# Reshaping a minibinder's interface with an AbrB/MazE/SpoVT family protein

The target is an AbrB/MazE/SpoVT family DNA-binding domain-containing protein from the TACK group, or possibly one domain of it: MREIPVRKVEKTIRIPKDINEKIKALGLKKEIKYMRKELIDCPLYKREVSPIYCLVCPYFLRRIKGVIHCKYDG

The starting design is a helical minibinder of 78 residues: GPELEEERAIFLEQYELFRRFIASGRASREQREEMEIIARMIEEGRIEEIYSNPRFRPIFIKYSFIVDRFFEEEEENQ

The two are predicted to dock like this:
């Protein structure tokens, strides 16, 4: 299991339309608003992404104290 | 194996945070009832069902974010 620190940034991070649609379907739109100014180094995508991607990722376990717990092992 | 034990420990910690949040009186009745569904599943060892079942996964994610953020803010104000 990986522990991925979340970084706060100044700029609002764009979220792809398909991810936003999944978030809306889950009823989480209000809850994730603060995450729009955050980034993580994602081992699956191999780049910086919004932690919002984790909410619709099957490898996501939990976020606590600025750390994402991820079960991706590649 | 060791990764399953790590996953179980994460869910048990989340269970304790749910209990503390409910006890704080901040949860509405609807929020308490939904969190208690997930808390009961954790007590029963139904961890896989929580993160794989589309009925329960969104509930767990939503309240984990609400509860975890509440306690993070509480630590910052101490």

Binder helix 1 lies against target Met1, Leu61, Arg62 and Lys71, with Tyr51 reaching in from binder helix 3. Helix 4 crosses the target's hydrophobic Leu26, Leu28, Leu55 and Phe60 and continues toward its Arg63, Ile64 and Lys65.

All structures and binding effects here are computed, not measured. Each trial mutates the current lead, the best design up to that point.

## The Leu26 patch and the target strand around Arg62

Carrying phenylalanine in place of Pro58, the design is predicted to be a weaker binder than the start. Proline, in helix 4, rests on target Leu26, and the larger ring finds only the same partner. Some packing appears elsewhere, including binder Ile61 against target Leu55, so the contacts do not explain the loss.

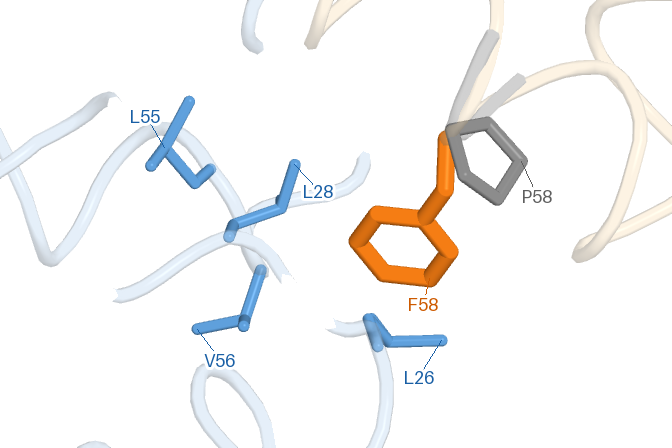
Phenylalanine (orange) in place of binder Pro58 (gray), with target Leu26, Leu28, Leu55 and Val56 in blue. These views use one predicted model apiece and draw its polar contacts as dashes; only those that persist from model to model count as bonds in the text.

The predicted effect of methionine in place of Gln14, together with alanine in place of Pro58, is negative. Methionine still lies against target Arg62 but loses the glutamine's hydrogen bond to it, while alanine hardly reaches target Leu26. Either loss could be responsible.

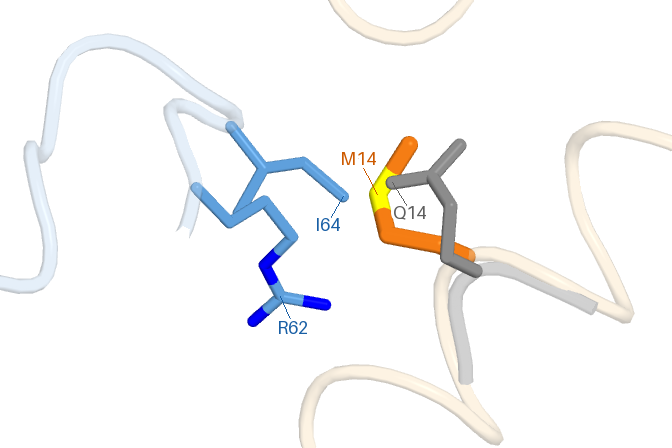
Methionine in place of binder Gln14, with target Arg62 and Ile64.

Consider glutamate in place of Ile10, which is expected to leave binding about the same and is not kept. The isoleucine, in helix 1, touches target Met1, Arg62 and His69; glutamate keeps only Arg62 and sits near the like charge of target Glu3. Meanwhile binder Glu7 switches its salt bridge from target Lys71 to Arg62, and binder Glu13 gains one with target Lys65, which may offset the lost packing.

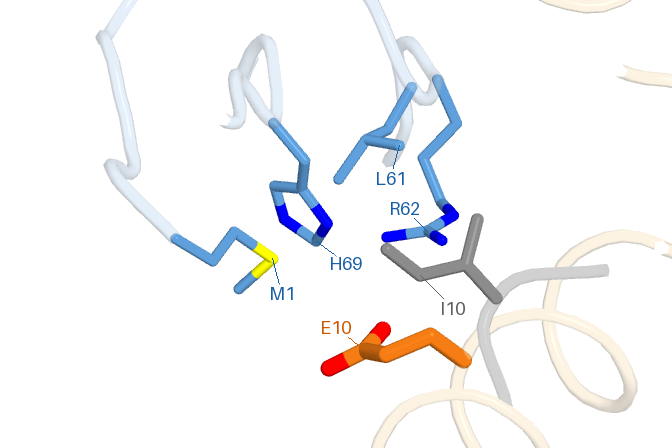
Glutamate in place of binder Ile10, with target Met1, Leu61, Arg62 and His69.

Asparagine in place of Ser64 leaves the modelled hold on the target tighter, and this design becomes the current lead. The serine, in helix 4, has no steady partner, whereas asparagine lies against target Arg62 and hydrogen-bonds to the backbone of target Arg63. The longer amide side chain plausibly spans a gap to the strand that serine cannot.

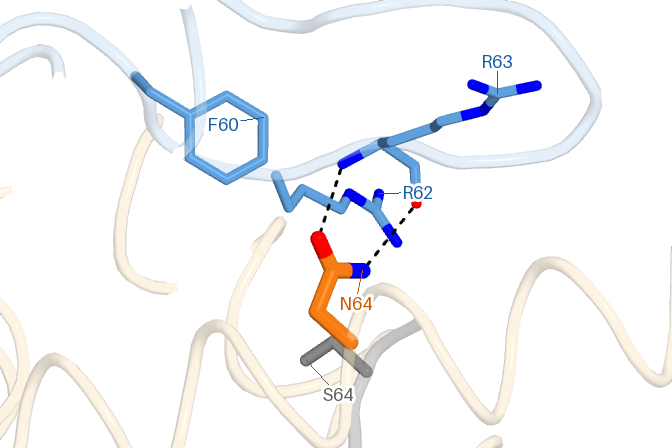
Asparagine in place of binder Ser64, with target Phe60, Arg62 and Arg63.

## The contact faces of helices 1 and 4

With tyrosine in place of Glu7, the design is predicted to be a stronger binder than the current lead, and the mutation is carried forward. Both side chains lie against target Leu61 and Lys71, but tyrosine gives up the salt bridge to the lysine. A broad ring may cover the leucine and the lysine's hydrocarbon stem well enough to outweigh that ion pair.

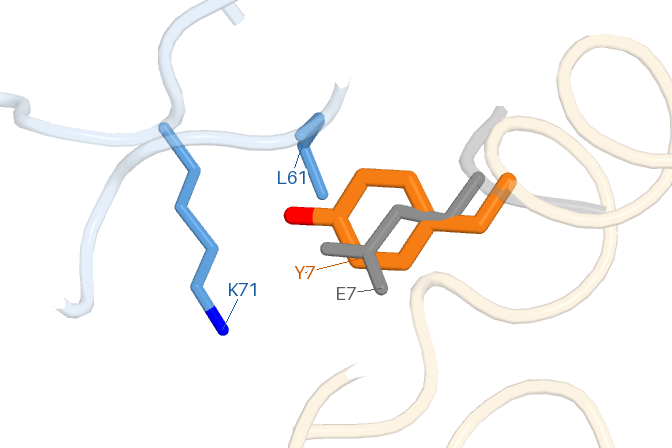
Tyrosine in place of binder Glu7, with target Leu61 and Lys71.

The computed effect of leucine in place of Glu13 is strongly negative. Leucine preserves the contact with target Ile64 but cannot form the salt bridge to target Arg62, and new hydrogen bonds from binder Tyr51 do not make up the difference. The likely reading is that this arginine, closely flanked by binder side chains, needs a countercharge.

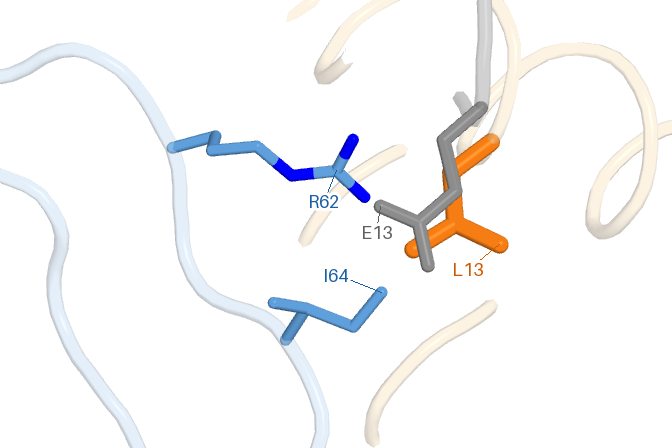
Leucine in place of binder Glu13, with target Arg62 and Ile64.

Consider valine in place of binder Phe60 along with tryptophan in place of Phe65, a pair predicted to worsen binding greatly. In the current lead, binder Phe60 leans on target Arg62, and binder Phe65 sits among target Met35, Leu55, Phe60 and Arg63. The mutant cannot be placed reliably on the target, so there are no new contacts to read. Tryptophan may be too bulky, valine may remove needed support, or both.

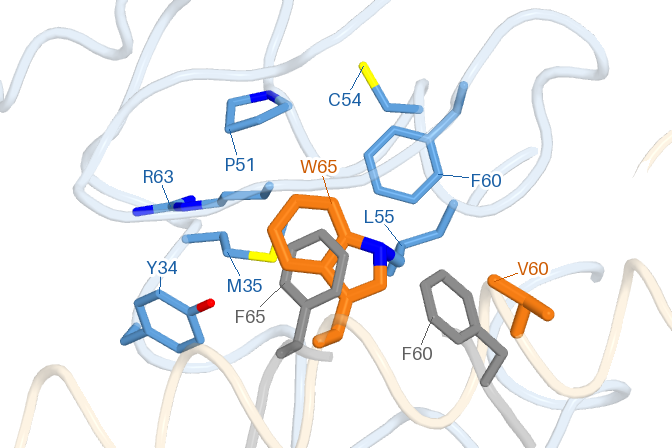
Tryptophan in place of binder Phe65 and valine in place of binder Phe60, with target residues including Tyr34, Met35, Leu55, Phe60 and Arg63.

Isoleucine in place of Glu6, with aspartate in place of Glu72, leaves the predicted grip looser. Position 6 loses its contact with target Met1. Aspartate, a methylene shorter than glutamate, drops the salt bridge to target Arg63 and only grazes target Lys65. The trial does not separate the two costs.

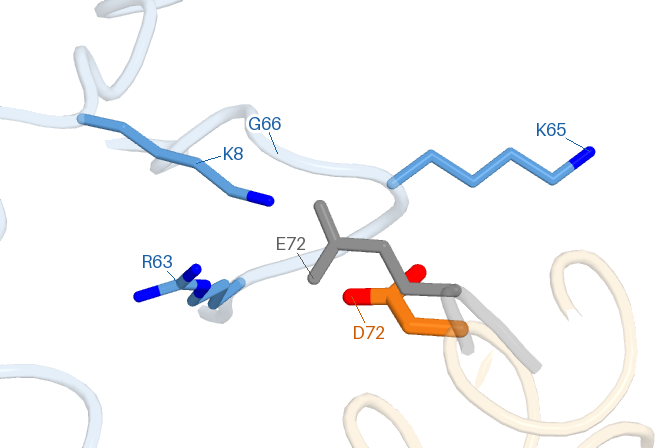
Aspartate in place of binder Glu72, with target Lys8, Arg63, Lys65 and Gly66.

Carrying aspartate in place of Glu13, the binder is expected to bind much like the current lead, which stays. Here the shorter acid still forms the salt bridge to target Arg62, although it no longer touches target Ile64. Set beside the leucine result, this suggests that charge matters more than length at position 13.

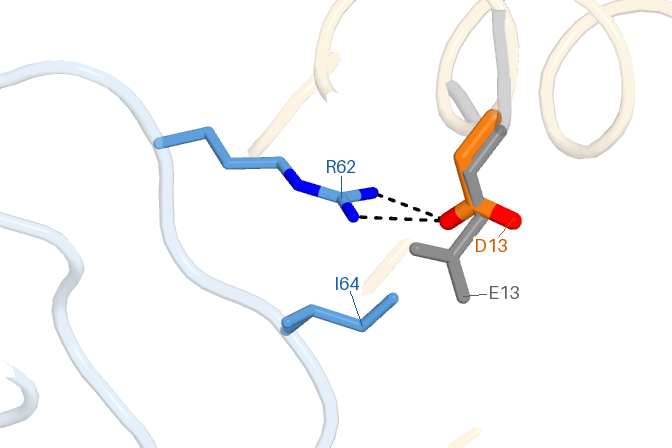
Aspartate in place of binder Glu13, with target Arg62 and Ile64.

The expected effect of glutamate in place of Leu4 is neutral, and the leucine is retained. Neither residue, near the start of helix 1, makes lasting contact with the target, which probably explains why so different a side chain is tolerated.

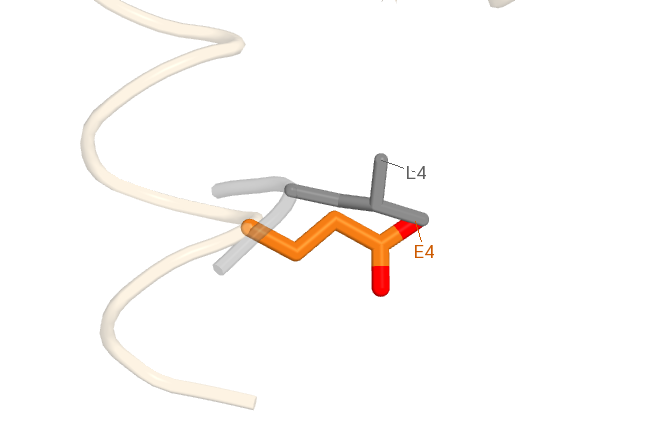
Glutamate in place of binder Leu4, with no target residue near enough to be drawn.

Take asparagine in place of Tyr7, which worsens computed binding. The small amide barely reaches target Leu61 and no longer lies along target Lys71. Binder Glu3 picks up a salt bridge to that lysine without restoring what is lost, supporting the idea that this spot rewards surface coverage.

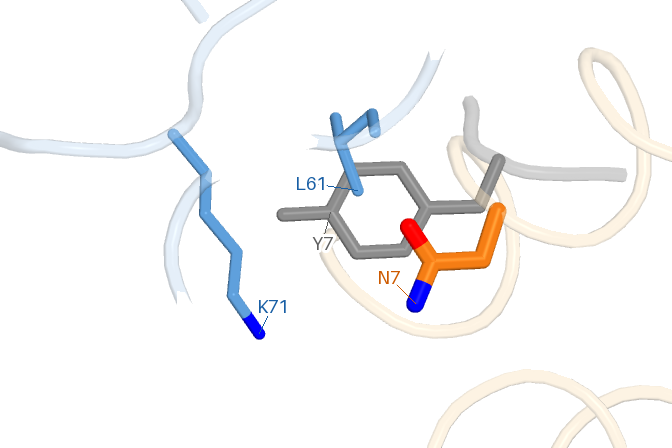
Asparagine in place of binder Tyr7, with target Leu61 and Lys71.

Isoleucine in place of Phe65 tightens the predicted hold, giving a new current lead. It keeps target Leu55 and Arg63, gives up target Met35 and Phe60, and adds target Glu31; binder Tyr7 also now reaches target Met1. A more compact hydrophobic residue may let the binder settle better, though the contacts alone do not establish that.

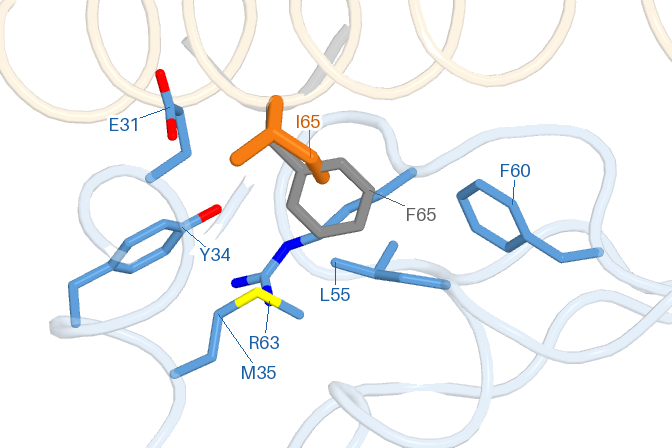
Isoleucine in place of binder Phe65, with target Glu31, Tyr34, Met35, Leu55, Phe60 and Arg63.

## The target's basic side chains: Arg62, Lys65 and Lys71

With phenylalanine in place of Glu13, the design is predicted to be a far weaker binder than the current lead. The ring finds target Ile64, but target Arg62 loses both its salt bridge from position 13 and its hydrogen bond from binder Gln14. As with leucine, hydrophobic contact seems a poor substitute for the acid.

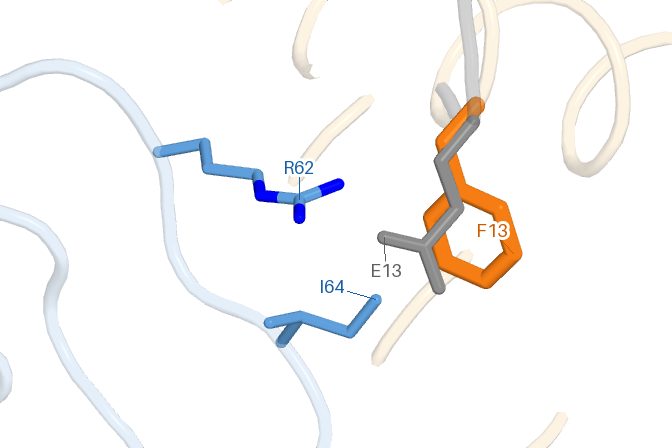
Phenylalanine in place of binder Glu13, with target Arg62 and Ile64.

The modelled effect of tryptophan in place of Glu75 is neutral, so the glutamate stays. Near the end of helix 4, a salt bridge to target Lys65 gives way to a ring lying against the same lysine. The two interactions may be of similar value, or neither may count for much at this edge.

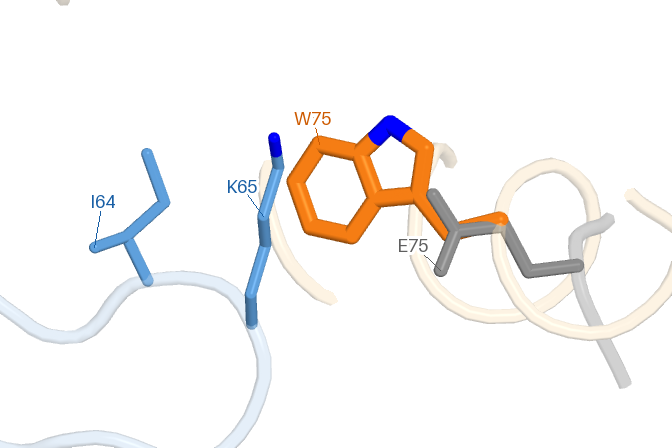
Tryptophan in place of binder Glu75, with target Ile64 and Lys65.

Consider lysine in place of Tyr7 combined with glutamate in place of Pro58, which is expected to worsen binding. The lysine keeps target Leu61 but loses target Met1 and brings a positive charge close to target Lys71. The glutamate still touches target Leu26, setting an acid beside a hydrophobic side chain. Both look unfavorable, and neither can be blamed alone.

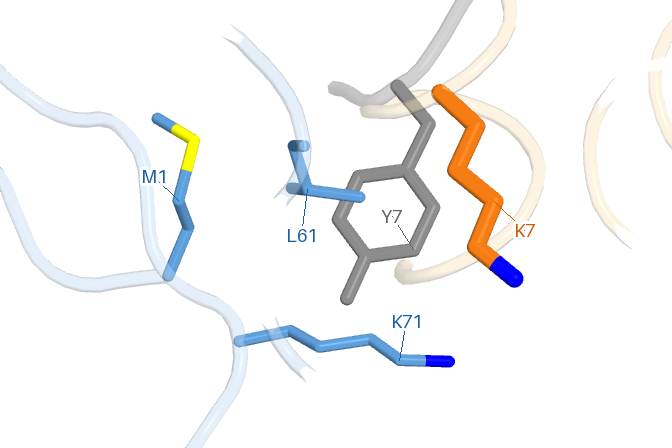
Lysine in place of binder Tyr7, with target Met1, Leu61 and Lys71.

Glutamate in place of Gln14, together with methionine in place of Ala39, leaves the computed hold tighter, and both pass into the current lead. At position 14, a hydrogen bond to target Arg62 becomes a salt bridge with close packing, next to the one from binder Glu13. Position 39, in helix 2, has no steady target contact before or after. The added acid is the more obvious explanation, but neither mutation is tested alone.

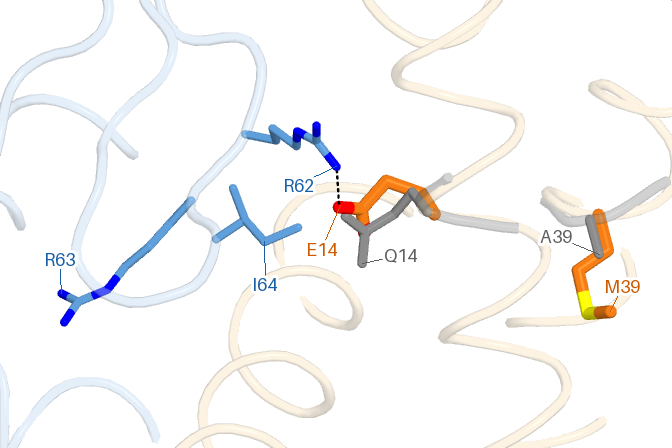
Glutamate in place of binder Gln14 and methionine in place of binder Ala39, with target Arg62, Arg63 and Ile64.

Carrying valine in place of Phe71, the binder is predicted to bind no differently from the current lead, and the mutation is not adopted. The phenylalanine has no consistent target partner, while valine and the neighboring binder Glu72 both settle against target Lys65. As at position 75, changing the contacts with this lysine seems to matter little.

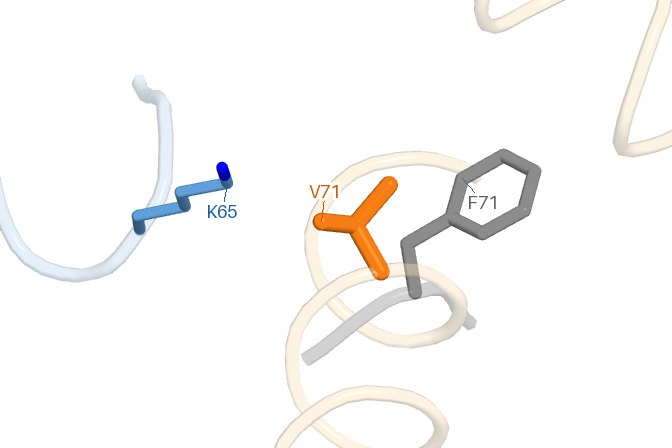
Valine in place of binder Phe71, with target Lys65.

## The whole interface

The best design overall carries Tyr7, Glu14, Met39, Asn64 and Ile65, and is predicted to bind far better than the start: GPELEEYRAIFLEEYELFRRFIASGRASREQREEMEIIMRMIEEGRIEEIYSNPRFRPIFIKYNIIVDRFFEEEEENQ

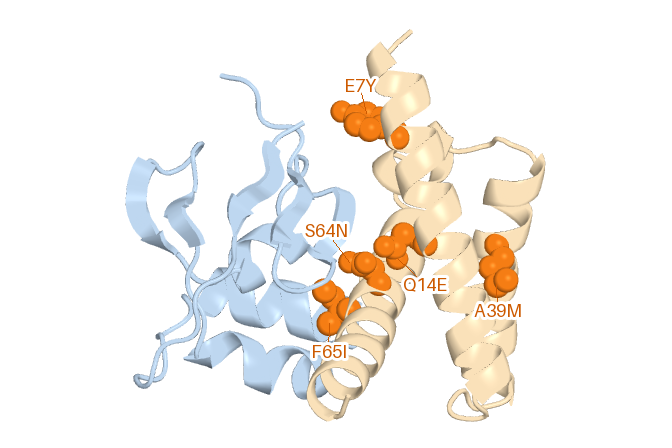
The final complex, with the target in pale blue, the binder in pale orange and the side chains that differ from the start as orange spheres.

The predictions favor a binder built around target Arg62. That means an acid at binder position 13, either glutamate or aspartate, and probably another at 14. Binder Ile10, Phe60 and Asn64 lie against the same arginine, with the asparagine also bonding to the strand's backbone. At position 7, tyrosine's broad ring over target Met1, Leu61 and Lys71 is preferred to an acid or a small amide.

Along helix 4, the favored design places Pro58 on target Leu26, and Ile61 and a compact hydrophobic Ile65 on target Leu55. It retains the hydrogen bonds from binder Arg57 to the target backbone, and the salt bridges from binder Asp68 and Glu72 to target Arg63, though none of these polar contacts is tested in isolation. Binder positions 4, 10, 71 and 75 tolerate the mutations tried.

Above all, the predictions argue against a hydrophobic residue at binder position 13 and against combining valine at 60 with tryptophan at 65. They also disfavor every design that replaces binder Pro58, although only phenylalanine is tried there alone.